# Mutating an antibody Fv against the Vps27 VHS domain

The target was the VHS domain of vacuolar protein sorting-associated protein 27 from Mycosarcoma maydis: SEMLPVGSEDIALNLEICDQVRAKQVPAKQAMQVLKRRLSHKNPNVVLLALGLTDICIKNGGDHFLQQVASREFMDNLLSVLRNPAGVNNDVKNKALGLIQNWSQIAQAKPAHMSYITDIYQQLKSDDQFDF

Starting Fv, numbered sequentially along each chain: VH: QVQLVQSGAEVKKPGSSVKVSCKASGYIFNLYVISWVRQAPGQGLEWMGRIDLFDGETNYAQKFQGRVTITADKSTSTAYMELSSLRSEDTAVYYCAREPVIVSLFNYLRYWGQGTTVTVSS VL: QSVLTQPPSASGTPGQRVTISCSGSSSFMGSYGINWYQQLPGTAPKLLIYDNRKRRRGVPDRFSGSKSGTSASLAISGLQSEDEADYYCAAFDNSLGVTVFGGGIKLTVL

The predicted pose of the binder on its target:
């Protein structure tokens, strides 16, 4: 197991989770919670892959997974990663901010229930946190 | 629309305490950090401390360690700054101000309360 | 013993370009972005510039910021009478979790 590159085992696991959520074999909340834990990983490559997998699952899954990502539980965890006082890898920061923008736009096209993520996006935008 | 509305002016005697409130509206209170800044007459801005509503942590300027306590009530979206053992040199306008959501990216004080005048006299 | 030092005053006449300075150690200035605040008499401070040169939305482009070496500057072109105010530089020391203000500079428009 140690012979594999760091993150390769996590890549395969992450893809399996996405497929299981799409097939509704894993509850959306459980899938969200696994991905949430991966975002706190020390290795930025694991975090980047988890962000990417979350995005794929949102774009290929039903609204039930998007609702879990738009939740306080997931979004507060993502914000805590970005707010880490020890700093955050620049690629992780840029990808996470871009995804927050994209996910909020997807959520805006849907009825209520996902106001938290769109409110977060508006807060960040009003505070110039997308101006690089 | 973001607003920070502070409590009214206070006149205090030396040795007493003052507690200034800062009621927030128009944003998600728990995502942000509230800083407190004071300004004595004819003097510059002096940062006192902050409370991070996201994780509950406080940081205080060394000058005020032991005399200042910053708290918040999430149910009323209100932050408080209490300064004890007041002296005449604590006479100042006290401001609350809000930091951005992601403080490690850019940290500045964009939204300010109107200020609370505290006068310490015998 | 300010971490950020500003001259106490500056002056100019309408239409001129004035530069307001802020200095600190090379290590501090290299580590942290400099923000600029304008304070009109009797009012709370207003953020003009953040992260050295980024202008807040709604701030006229005649206000500009820069930083080089031990110094940061706020330039005001086309000086107007309403620009008469106190100006503060500031930075957030991320390692200590504290905000540092310069001593402020009073700009008089003659």

All structures and binding outcomes here were computed, not measured.

## Candidate 1: heavy F54->L

Heavy F54, in CDR-H2, rested against target helix residues D76, L79, S80 and R83. With leucine there, predicted affinity was essentially unchanged, so the starting design remained the current lead. Leucine reached the same residues, suggesting that the aromatic ring was dispensable.

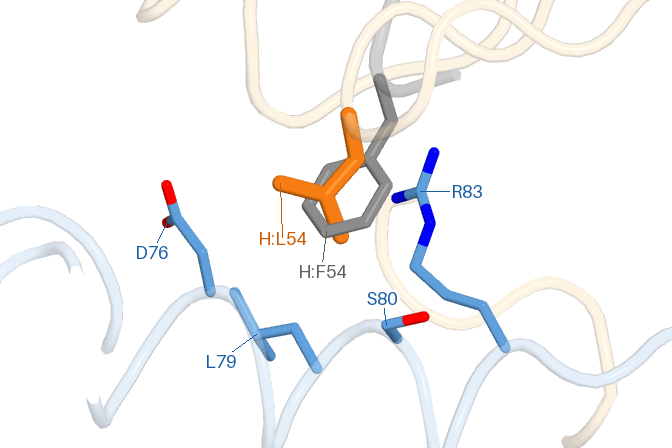
Heavy F54->L beside target D76, L79, S80 and R83, with the old side chain gray, the new one orange and the target blue. Each close-up shows one of several predicted models, with close polar atoms joined by dashes; a bond that most other predictions lack is treated as absent in the text.

## Candidate 2: heavy F54->H + V103->M

Heavy F54 covered that same patch, while V103 in CDR-H3 grazed target R83. The pair came out far behind in the prediction. No reliable pose emerged; polar histidine may have suited the patch poorly, but methionine could also have been responsible.

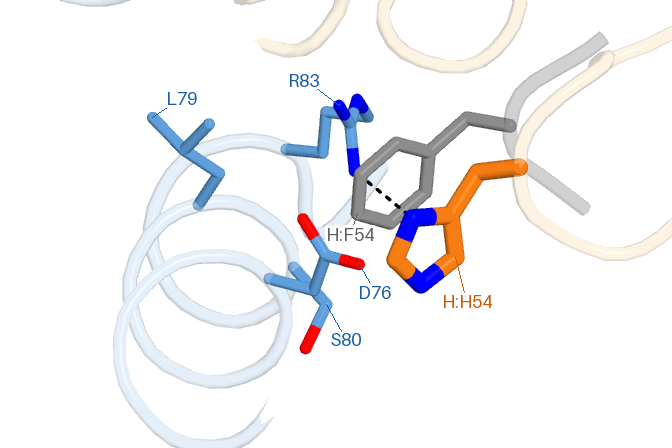
Heavy F54->H with target D76, L79, S80 and R83.

## Candidate 3: heavy V101->L

In CDR-H3, heavy V101 touched target L124 and made a backbone hydrogen bond to R83. Predicted affinity increased, making this the current lead. Leucine kept those contacts and added backbone hydrogen bonds to target D127 and Q129, while heavy L31 reached target L79. The longer side chain probably seated the loop better for backbone bonding.

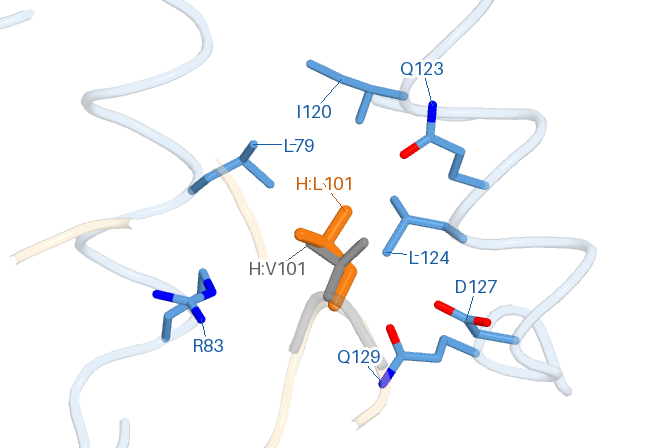
Heavy V101->L among target L79, R83, L124, D127 and Q129.

## Candidate 4: heavy D55->L + light N94->S

Heavy D55 had no lasting target contact, and light N94 in CDR-L3 hydrogen-bonded to the backbone of target P85. The candidate finished level with the current lead and was not kept. Both new residues only brushed target P85, with L55 also skimming R83. Contacts gained elsewhere may have offset the lost bond.

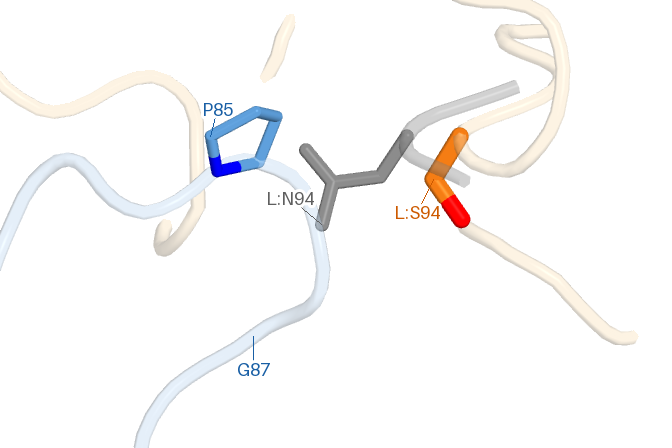
Light N94->S near target P85 and G87.

## Candidate 5: heavy P100->H + I102->H + R110->N + light N94->T

Heavy P100 lay against target D127, and heavy I102 against target L82 and L124. Heavy R110 grazed target S126, while light N94 bonded to target P85. Predicted affinity decreased sharply, and the complex could not be placed confidently. Histidine in the greasy site around heavy 102 was a plausible cause, though not an isolated one.

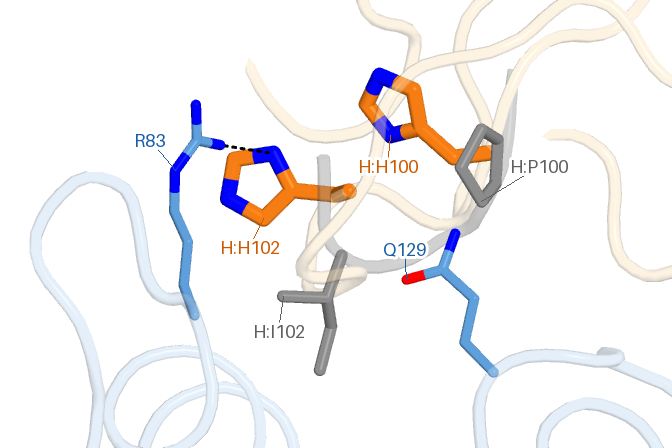
Heavy I102->H + P100->H near target R83 and Q129, with the old binder overlaid on the new pose.

## Candidate 6: heavy D55->L + L105->P + R110->L + light N94->S

Candidate 4's mutations returned alongside changes to heavy L105, which contacted target K93 and Q129, and heavy R110, which skimmed target S126. This set came out ahead in the prediction and became the current lead.

Heavy L110 now leaned on target D127, and heavy Y111 and light Y50 gained hydrogen bonds to the target backbone. Heavy P105 made no stable contact but may have shaped the loop. Since the other pair had been neutral, the gain probably needed P105, L110 or both.

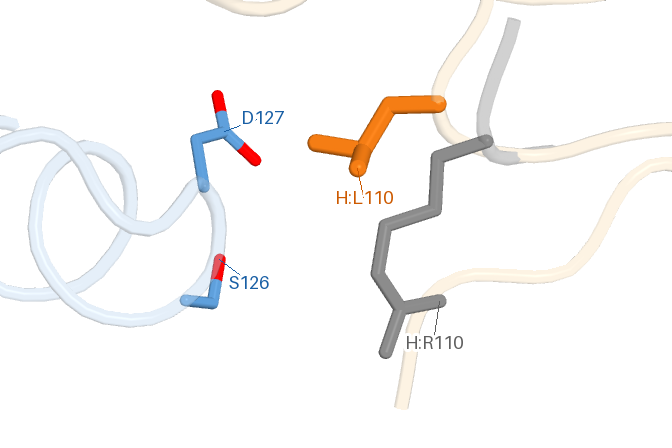
Heavy R110->L beside target S126 and D127.

## Candidate 7: heavy I28->T + P100->A + I102->L + S104->G

Heavy I28 in CDR-H1 touched target Y116 and Q123. In CDR-H3, P100 met target D127, I102 met target L82, L97 and L124, and S104 brushed target N84 and P85. A large decrease in predicted affinity followed. Heavy T28 hydrogen-bonded to target Q123 but lost Y116, heavy A100 scarcely reached target D127, and heavy L102 lost target L97. Looser packing at several sites likely added up.

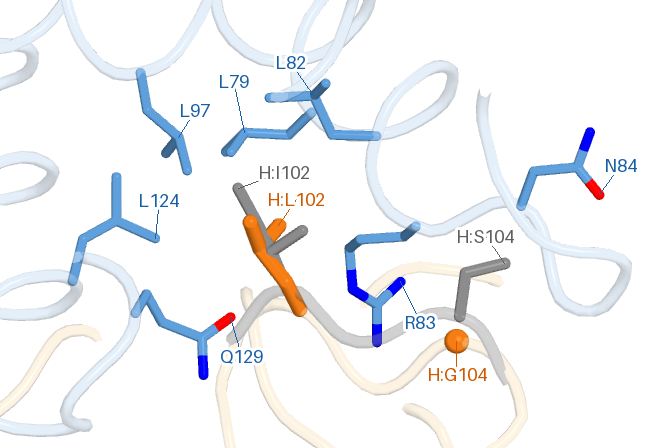
Heavy I102->L + S104->G with target L82, N84, L97, L124 and Q129.

## Candidate 8: heavy F54->L + S104->G

Heavy F54 still covered target D76, L79, S80 and R83, and heavy S104 lay at the fringe of target N84 and P85. Predicted affinity increased, and both mutations joined the current lead.

Heavy L54 kept the patch, heavy L55 gained target S80, and heavy L31 gained target I120, although some contacts with target Q123 and S126 disappeared. A smaller side chain and a flexible glycine may have let the loops settle together. F54->L alone had been neutral, but in an earlier background, so glycine could not take sole credit.

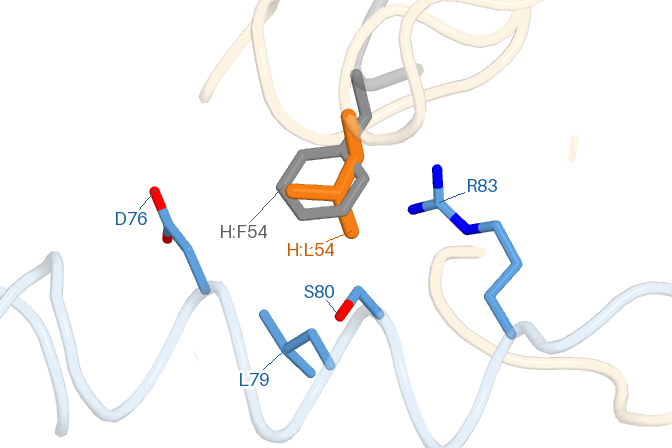
Heavy F54->L against target D76, L79, S80 and R83.

## Candidate 9: heavy L101->A + light M29->I

Heavy L101 contacted target L79 and L124 besides making its backbone bonds; light M29 had no consistent partner. The prediction showed little difference, and the current lead stayed. The pose shifted: heavy A101 lost those bonds and lay against target D127 and Q129, while heavy I28 traded target Y116 for D119 and I120. That rearrangement may have compensated.

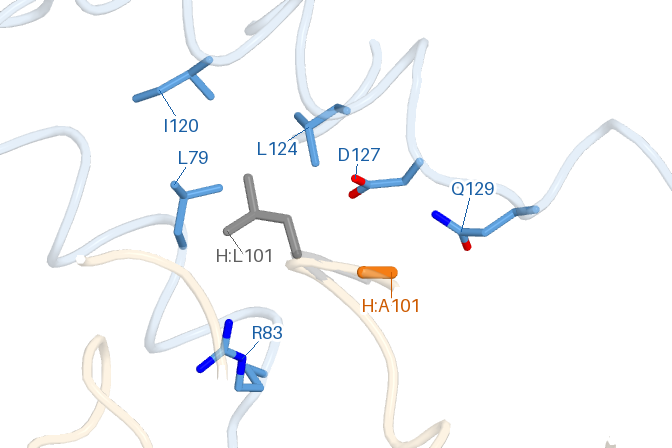
Heavy L101->A among target L79, R83, L124, D127 and Q129.

## Candidate 10: heavy V103->P

Heavy V103 made only glancing contact with target Q129. Predicted affinity held steady, so proline was not adopted. It pressed against target R83, but heavy L101 lost its bond to target Q129, suggesting an even trade.

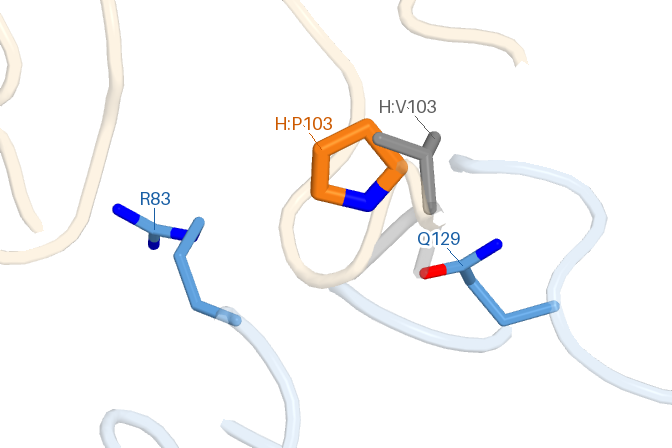
Heavy V103->P with target R83 and Q129.

## Candidate 11: heavy I28->R + L31->T + Y32->F + L101->V

Heavy I28 touched target Y116 and Q123, heavy L31 touched target L79 and I120, and heavy Y32 hydrogen-bonded to target Q123 and D127. Heavy L101 spanned target L79 and L124. The prediction put this candidate far behind, without a trustworthy pose. Losing hydrophobic bulk together with the tyrosine hydroxyl may have been too much.

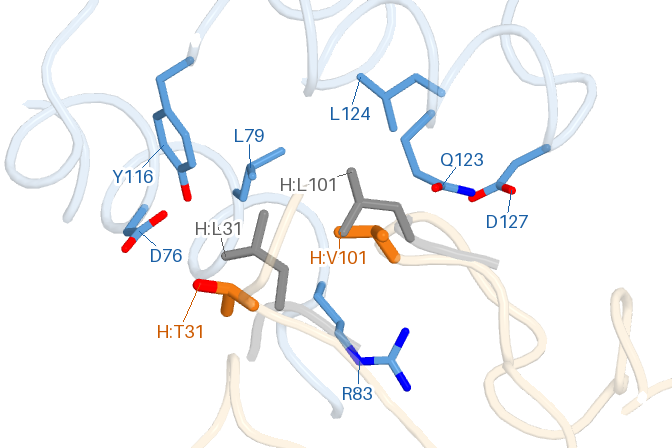
Heavy L101->V + L31->T near target L79, R83, Y116, L124 and D127.

## Candidate 12: heavy L31->I + light N52->D

Heavy L31 sat against target L79 and I120, whereas light N52 lacked a regular contact. The result was a predicted tie, leaving the current lead in place. Heavy I31 retained only the backbone bond to target R83. The contacts did not explain why the lost packing cost so little.

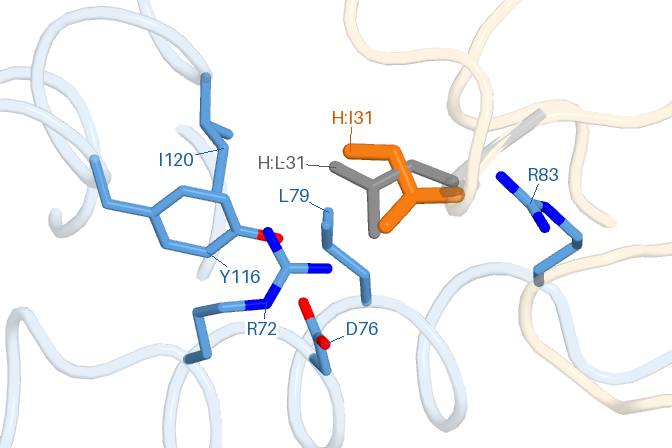
Heavy L31->I beside target L79, R83, Y116 and I120.

## Candidate 13: heavy I28->T + L31->I + F106->E + L109->K

Heavy I28 and L31 covered target L79, Y116, I120 and Q123. Heavy F106 grazed target K93, and heavy L109 had no stable partner. Predicted affinity decreased steeply. In a shifted pose, heavy T28 lost target Y116, heavy K109 met target F130, and heavy E106 landed against target D128 and D131. Repulsion from D131 and thinner CDR-H1 packing were both plausible causes.

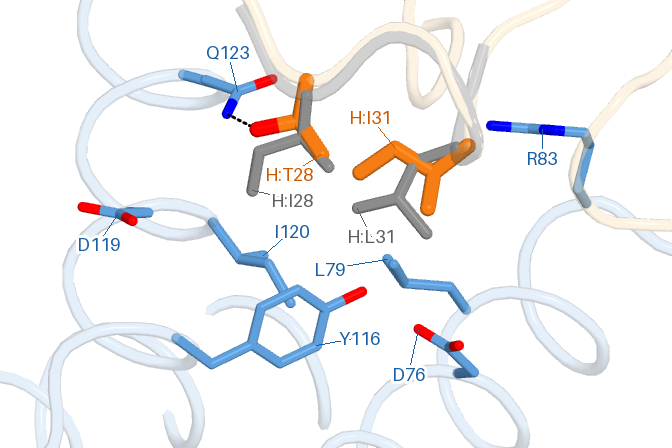
Heavy L31->I + I28->T with target L79, Y116, I120 and Q123.

## Candidate 14: heavy L31->T + L55->D + G104->S + P105->L

Heavy L31 contacted target L79 and I120, and heavy L55 lay along target S80, R83 and P85. Heavy G104 and P105 hardly reached the target. This combination came out far behind in the prediction. Heavy T31 and D55 lost the leucines' packing, and heavy Y32 lost its bond to target D127. A new hydrogen bond from heavy S104 to target K93 apparently could not compensate.

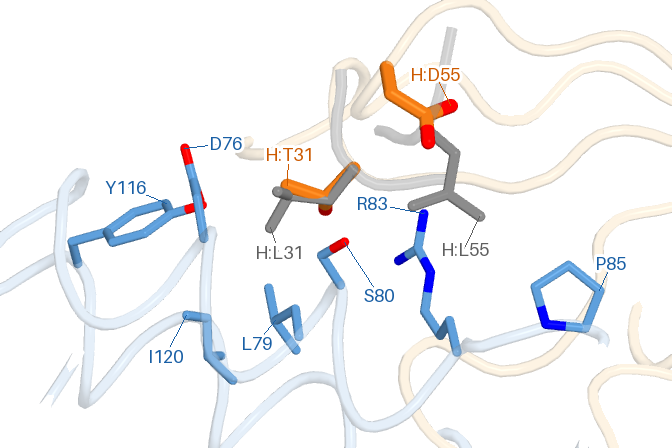
Heavy L31->T + L55->D near target L79, S80, R83, P85 and I120.

## The final design and what the predictions favored

Candidate 8 was the best overall, far ahead of the start in predicted affinity. It carried heavy F54->L + D55->L + V101->L + S104->G + L105->P + R110->L + light N94->S.

Final sequence: VH: QVQLVQSGAEVKKPGSSVKVSCKASGYIFNLYVISWVRQAPGQGLEWMGRIDLLLGETNYAQKFQGRVTITADKSTSTAYMELSSLRSEDTAVYYCAREPLIVGPFNYLLYWGQGTTVTVSS VL: QSVLTQPPSASGTPGQRVTISCSGSSSFMGSYGINWYQQLPGTAPKLLIYDNRKRRRGVPDRFSGSKSGTSASLAISGLQSEDEADYYCAAFDSSLGVTVFGGGIKLTVL

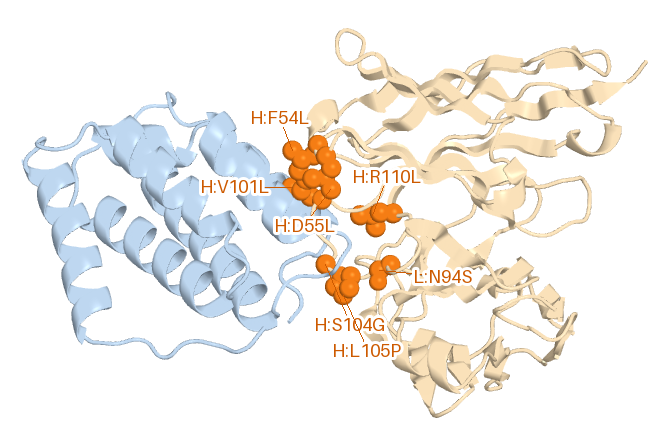
The final complex, with the target pale blue, the binder pale orange and side chains changed from the start as orange spheres.

The predictions favored aliphatic side chains against the target's helices: heavy L54 and L55 around target S80 and R83, heavy L101 and I102 over target L79, L82, L97 and L124, and heavy I28 and L31 by target Y116 and I120. Only heavy V101->L helped as a lone mutation, and even there alanine was later tolerated in a shifted pose.

Complementary polar residues surrounded this packing. Heavy D52 paired with target R83, heavy Y32 and R98 with target D127, and light R56 and R57 with target D128, although those charged binder residues were never varied. Heavy G104 and P105 probably contributed through loop shape.

The predictions disfavored combinations that put polar or charged residues at hydrophobic heavy positions 28, 31, 54, 55 or 102, or an acid near target D131. Every large loss involved several mutations, so these cautions applied to the combinations more firmly than to any single residue.